An isoleucine in the N-terminal loop marks one end of a largely hydrophobic, helical site on the target, a DUF6455 domain-containing protein from Breoghania. All structures and binding effects described here were computed, not measured.

Target sequence: MGILKHAGDHMQMMGEMMRQTDIDVSKAGGPSGDAFLRGSIVRCLFCKHGDECRSWLAEGHEHSEPPAFCRNAGRFESFREAL

Starting nanobody: QVQLQESGGGLVQAGDSLRLSCAASGRSFFIIAMGWFRQAPGKEREFVAASALNTRYADSVKGRFTISRNNAKNTVYLQMNSLKPEDTAVYYCVAEVVSLDGRFSPFRIESYWGQGTQVTVSS

Predicted starting complex, target first:
Amino acid sequence: MGILKHAGDHMQMMGEMMRQTDIDVSKAGGPSGDAFLRGSIVRCLFCKHGDECRSWLAEGHEHSEPPAFCRNAGRFESFREAL
Amino acid sequence: QVQLQESGGGLVQAGDSLRLSCAASGRSFFIIAMGWFRQAPGKEREFVAASALNTRYADSVKGRFTISRNNAKNTVYLQMNSLKPEDTAVYYCVAEVVSLDGRFSPFRIESYWGQGTQVTVSS
Repeated sequence: MGILKHAGDHMQMMGEMMRQTDIDVSKAGGPSGDAFLRGSIVRCLFCKHGDECRSWLAEGHEHSEPPAFCRNAGRFESFREAL
Repeated sequence: QVQLQESGGGLVQAGDSLRLSCAASGRSFFIIAMGWFRQAPGKEREFVAASALNTRYADSVKGRFTISRNNAKNTVYLQMNSLKPEDTAVYYCVAEVVSLDGRFSPFRIESYWGQGTQVTVSS
């Protein structure tokens, strides 16, 4: 029984976005990794670009940069570069 | 694993107020929502209030109950004003959580429930 509708759908899209754009969540360790994940989850959970995100992911953008509409685009790019 | 502990239940008179608290403890999971359900004797468990980005209330408690949340303490509160005998129930805290152990696969949403706290409102 859940109290948030659509939360699962948005988390699935976040996971797929990270997979296609090569953001390896297993490398988000320590306090900075925790902050990265928490901020990313909040931005995606309440994002209003769900339909656009779903369409973009369905096109299959393996190994690409996150799209400009994504509220996590800059955060994901910074995370990857810091590794 | 998240453990939820409710407190603040009791016996009160109609018209009185009561404040419930629920604290979450356990491993580092991201709690995306906390809320309250209640179950009166012989009835099904029903939604009362939830706190996430926005707050939601069952119609039967709007204007009388207020949910609030302290994310730093992983604690949710339910202020119950103008209590009525029909508010008598066991009140359950619930938390929806995202696992932080995910990889490239989709993250999973899990729900955890407290053991309940009795609220009894006499006329």

Numbering runs sequentially along each chain, following no antibody scheme. Each round mutated the best design so far, called the template.

## Round 1

Taken together, I32R+A33P appeared to strongly disfavor predicted binding. These CDR1 residues had covered target Ile3, Leu4 and Leu45, and the variant could not be placed reliably. A charge in that nonpolar patch, or proline's backbone constraint, may have been responsible.

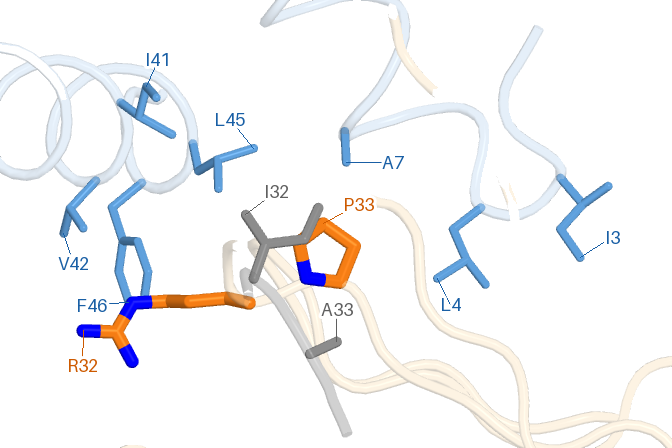
I32R+A33P near target Ile3, Leu4 and Leu45, with old side chains gray, new ones orange and target residues blue. Throughout, dashed lines are the polar contacts of just the one model drawn; the discussion ignores those that don't recur across predictions.

## Round 2

The F29I+E96D variant was predicted to bind better and became the template. In CDR3, Asp96 kept glutamate's hydrogen bonds to the backbone of target Ile3 and Leu4, perhaps with less flexibility. Binder position 29 still only grazed target Arg38. Binder Trp113 gained a backbone hydrogen bond to target Met1, while binder Arg56 lost one to target Ile3.

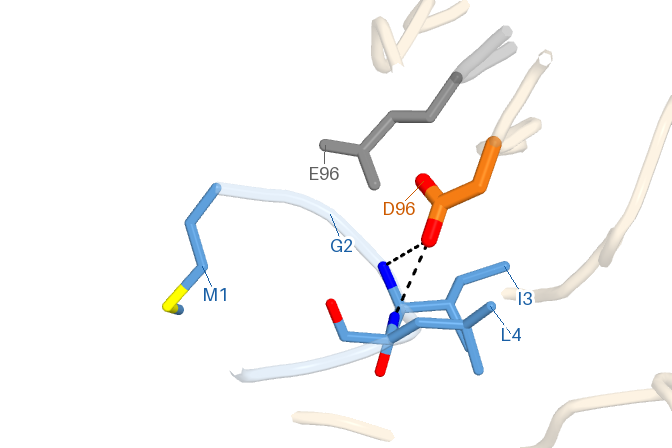
E96D beside target Met1 through Leu4.

## Round 3

I32F+D96R+L100Q+F107W seemed to diminish predicted affinity sharply, leaving no dependable binding mode. Arginine probably could not replace the binder's carboxylate against the target's N-terminal backbone, and the larger aromatics may have crowded their hydrophobic patches.

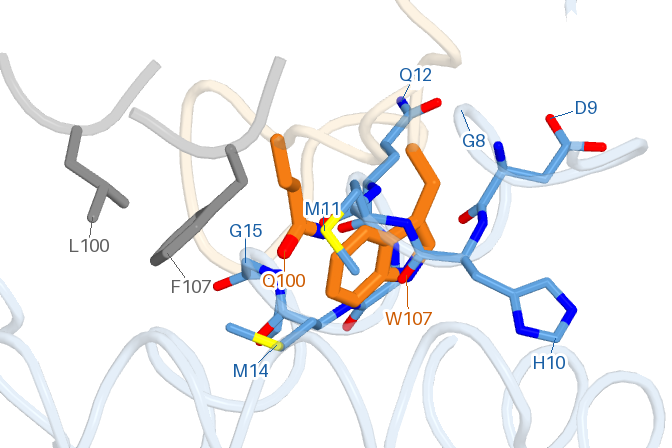
L100Q+F107W overlaid on the earlier pose, with target Met11, Met14 and Gly15.

## Round 4

As a pair, V98S+L100F appeared to weigh heavily against binding in the model. These CDR3 positions had rested on target Ile41 and Arg38, respectively. No convincing complex emerged, possibly because serine gave up nonpolar contact or phenylalanine was too bulky.

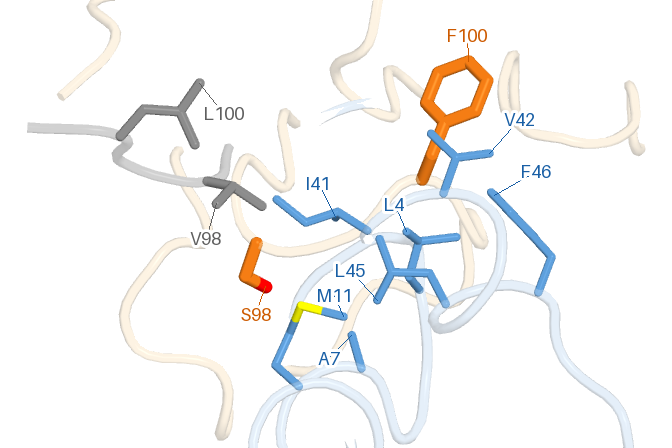
V98S+L100F overlaid on the earlier pose, with target Met11 and Ile41.

## Round 5

For D96N+F107I, predicted binding was far worse. Binder Asn96 lost both backbone hydrogen bonds, suggesting that an amide was a poor substitute for the carboxylate. In CDR3, Ile107 still reached target Met11 and Met14, but not Met18, Val25, Leu37 or Ile41.

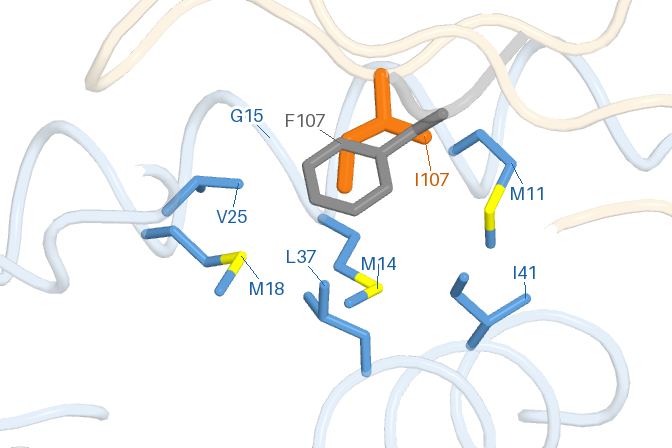
F107I with target Met11, Met14, Met18 and Leu37.

## Round 6

A52F+I109L seemed to reduce computed affinity greatly, and the binder's placement became uncertain. Ala52 in CDR2 had brushed target Phe46, while Ile109 in CDR3 had contacted target Ala7, Met11 and Leu45. Added bulk or altered branching may have spoiled the fit.

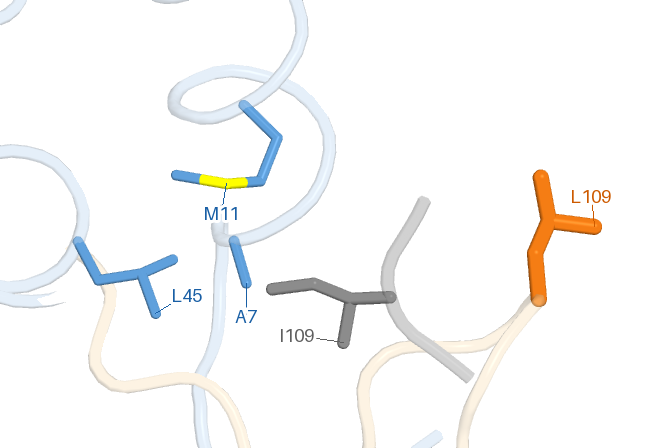
I109L overlaid on the earlier pose, with target Ala7, Met11 and Leu45.

## Round 7

In combination, I32V+L53G+D96V appeared highly unfavorable to modelled binding, and no reliable pose was found. Valine could not reproduce the side-chain hydrogen bonds of binder Asp96, and glycine removed the CDR2 side chain lying on target Phe46. Either could have contributed.

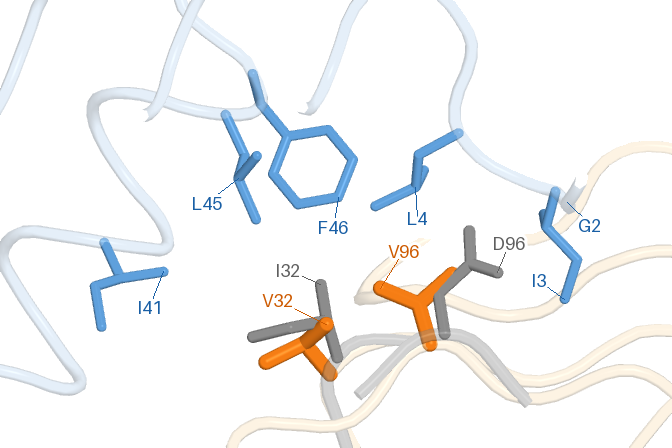
I32V+D96V overlaid on the earlier pose, with target Ile3, Leu4 and Leu45.

## Round 8

The I29R+F104Y variant bound better in the model and was carried forward. Binder Arg29 formed a salt bridge with target Asp34 and a backbone hydrogen bond to target Arg38, whereas Tyr104 in CDR3 only skimmed target Asp24 and Ser26. Charge pairing plausibly helped, although neither mutation was tested alone.

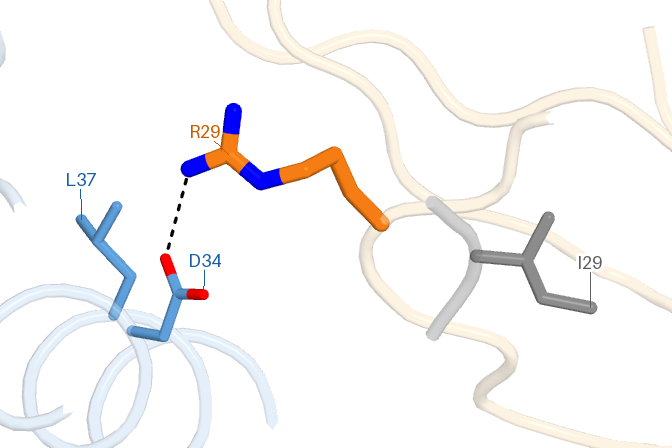
I29R with target Asp34 and Leu37.

## Round 9

R29I+L53D+N54D seemed to diminish predicted affinity. Binder position 29 lost its salt bridge to target Asp34, and neighboring Phe30 lost some packing. A new bridge from binder Arg103 to that aspartate apparently did not compensate. In CDR2, Asp53 stayed on target Phe46 and Asp54 made no lasting contact.

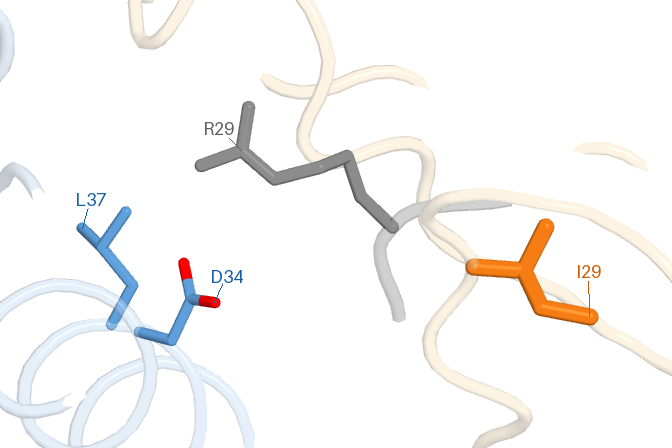
R29I with target Asp34 and Leu37.

## Round 10

Taken together, I32V+A33W+L100W+R103V appeared to strongly disfavor predicted binding. Binder Trp100 reached target Leu37, Arg38 and Ile41, but the nanobody shifted, losing its contacts at position 32 and the bridge to target Asp34. Binder Trp33 no longer touched target Ile3, perhaps for lack of room.

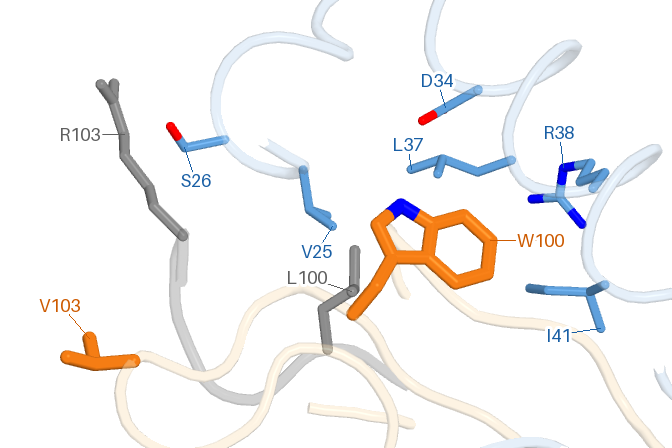
L100W+R103V with target Leu37, Arg38 and Ile41.

## Round 11

For F30L+L53D, computed binding was far worse. Leu30 in CDR1 kept target Arg38 but gave up Asp34, Leu37 and Ile41, and binder Val98 left target Met11. Binder Asp53 remained on target Phe46. The thinner packing may explain only part of so large a drop.

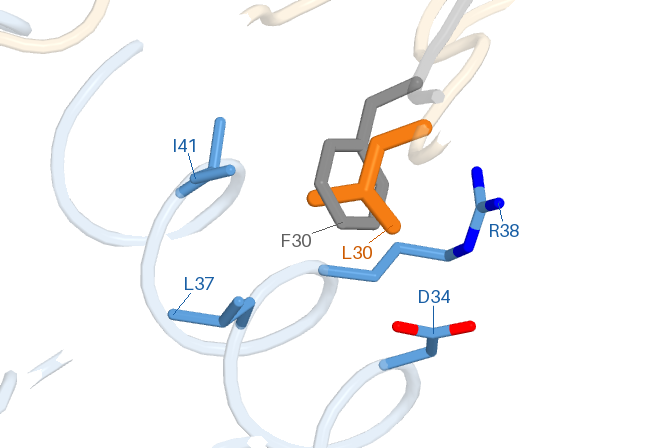
F30L with target Asp34, Leu37, Arg38 and Ile41.

## Round 12

F30R+L53T+D96R+R103Q seemed to cut expected affinity severely, with no trustworthy complex. One new arginine replaced a ring lying against target Arg38, risking repulsion, and the other replaced the acid holding the target's N-terminal backbone.

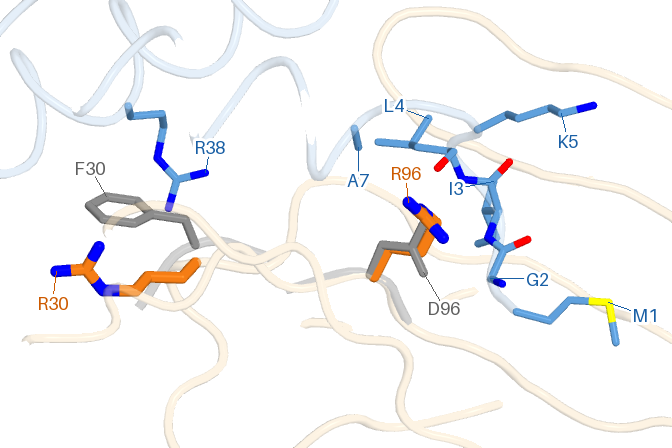
F30R+D96R overlaid on the earlier pose, with target Ile3, Leu4 and Arg38.

## Round 13

As a set, S28G+I32V+L53D appeared to favor predicted binding, giving a new template. Binder Val32 retained only target Leu45, binder Asp53 stayed on target Phe46, and binder position 28 remained uninvolved. Binder Arg56 regained its hydrogen bond to the target Ile3 backbone, but contacts at the mutated positions did not explain the gain.

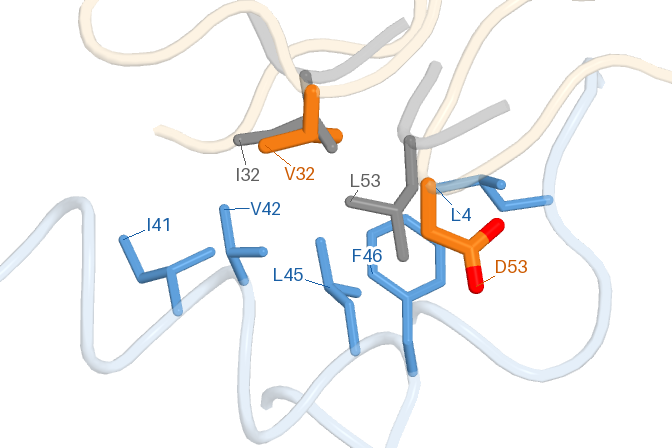
I32V+L53D with target Leu4, Leu45 and Phe46.

## Round 14

The A33M+A52P variant was predicted to bind worse. Binder Met33 reached only target Ile3 and Leu4, as alanine had, while binder Pro52 lost contact with target Phe46. Proline may have reshaped CDR2.

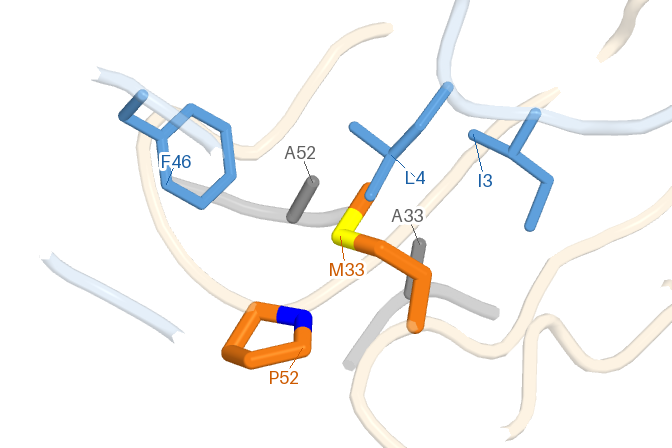
A33M+A52P with target Ile3, Leu4 and Phe46.

## Round 15

V32Y+A33S seemed to lower modelled affinity. Binder Tyr32 hydrogen-bonded to the target Lys5 backbone, but the nanobody moved, and its Ser33 and Arg56 both lost target Ile3. Accommodating the ring may have cost more than the new bond supplied.

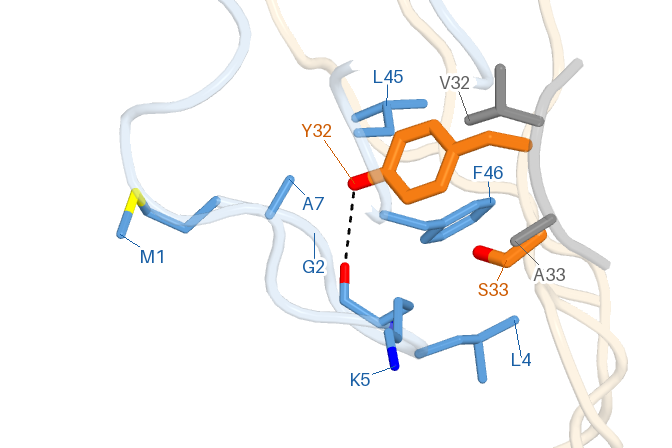
V32Y+A33S with target Leu4, Lys5, Leu45 and Phe46.

## Round 16

Together, R29K+G35F+I109R appeared very unfavorable to predicted binding, and the pose was unresolved. Lysine kept the charge facing target Asp34, so bulk near target Ile3 (binder Phe35) or charge against target Ala7 (binder Arg109) were likelier causes.

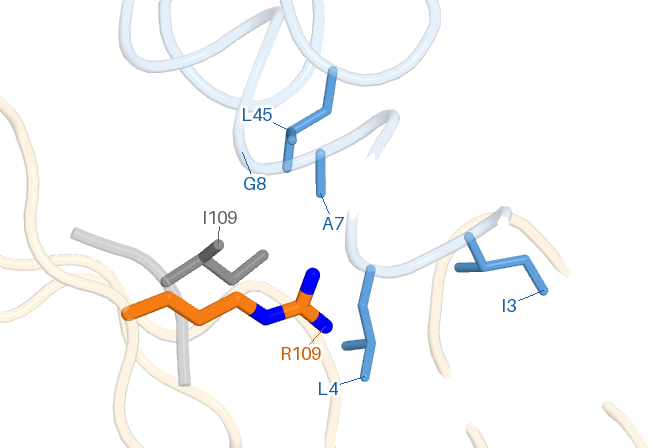
I109R with target Leu4, Ala7 and Leu45.

## Round 17

For D96K+L100S, modelled binding was far worse, without a credible placement. Binder Leu100 had only grazed target Val25, which pointed to charge reversal beside the backbone of target Ile3 and Leu4 as the more probable cause.

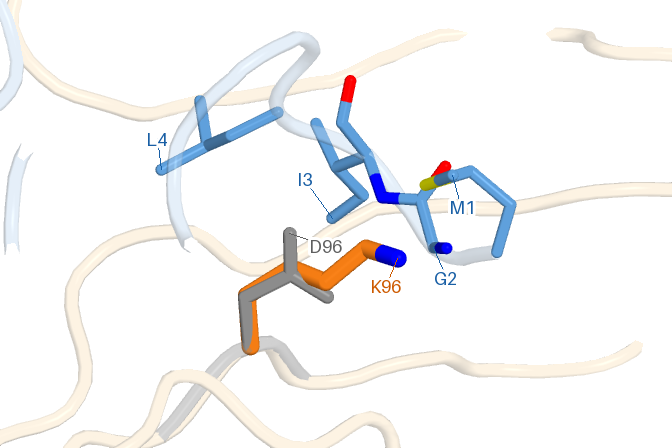
D96K overlaid on the earlier pose, with target Met1 through Leu4.

## Round 18

R29F+D53G+R56E+F107L seemed to diminish computed affinity greatly. The nanobody shifted, losing the bridge to target Asp34 and the hydrogen bond from its position 56. Binder Gly53 hardly reached target Phe46, and binder Leu107 merely brushed the methionine-rich patch that phenylalanine had covered.

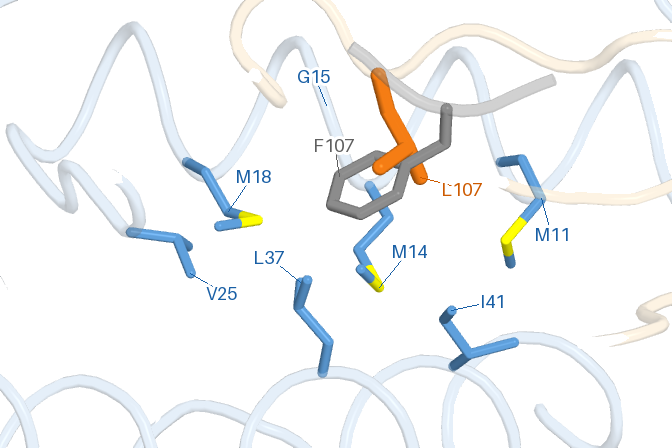
F107L with target Met11, Met14, Met18 and Val25.

## Round 19

Taken together, R29I+F30L+G102R+E110T appeared to favor predicted binding and was kept. Arg102 in CDR3 took over the salt bridge to target Asp34, hydrogen-bonded to the target Ala28 backbone and lay against target Leu37. Binder Ile29 and Leu30 engaged target Arg38, and binder Thr110 made no steady contact. The new interactions may have outweighed binder Phe107's withdrawal from target Met11, Met14 and Gly15.

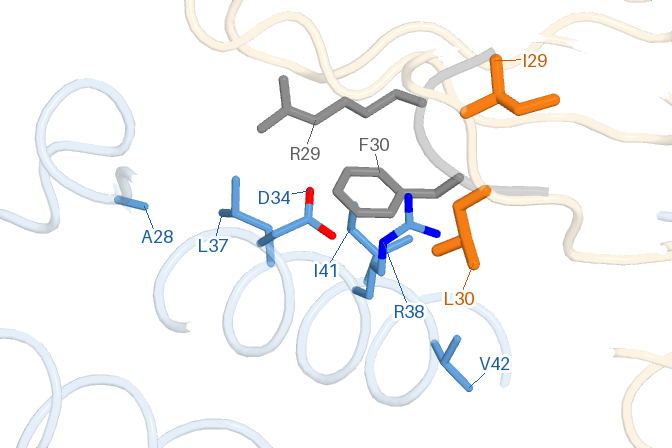
R29I+F30L with target Asp34, Leu37, Arg38 and Ile41.

## What the predictions favor

The best design came from round 19 and was predicted to bind far better than the start, with a confidently modelled interface. It carried S28G+F29I+F30L+I32V+L53D+E96D+G102R+F104Y+E110T.

Final sequence: QVQLQESGGGLVQAGDSLRLSCAASGRGILIVAMGWFRQAPGKEREFVAASADNTRYADSVKGRFTISRNNAKNTVYLQMNSLKPEDTAVYYCVADVVSLDRRYSPFRITSYWGQGTQVTVSS

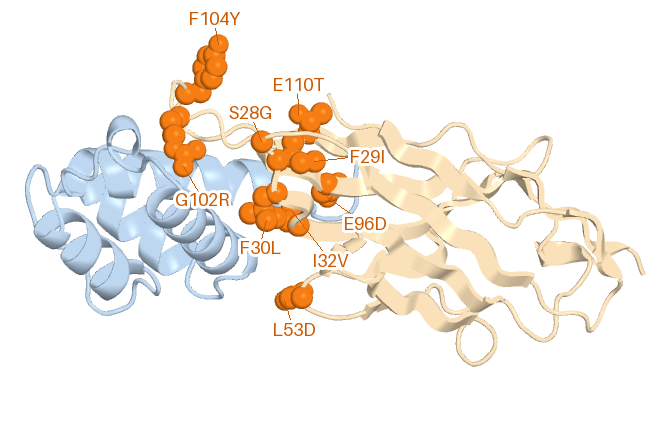
The final complex, with the target pale blue, the binder pale orange and mutated side chains as orange spheres.

Because every round combined mutations, preferences at single positions remain inferences. The predictions favored aspartate at binder position 96 to hold the backbone of target Ile3 and Leu4, with a small Ala33 against the same residues. They also favored an arginine reaching target Asp34 from binder position 29 or 102.

Hydrophobic side chains at binder positions 30, 32, 98, 107 and 109 covered the target's helices, with phenylalanine preferred at 107, and binder Ala52 and Asp53 met target Phe46. F30L, I32V and L53D each occurred in both improved and weakened designs, so their value appeared to depend on context. The predictions argued against replacing binder Asp96, adding bulk at binder positions 32, 33, 35 or 52, and placing arginine at binder positions 30, 32 or 109.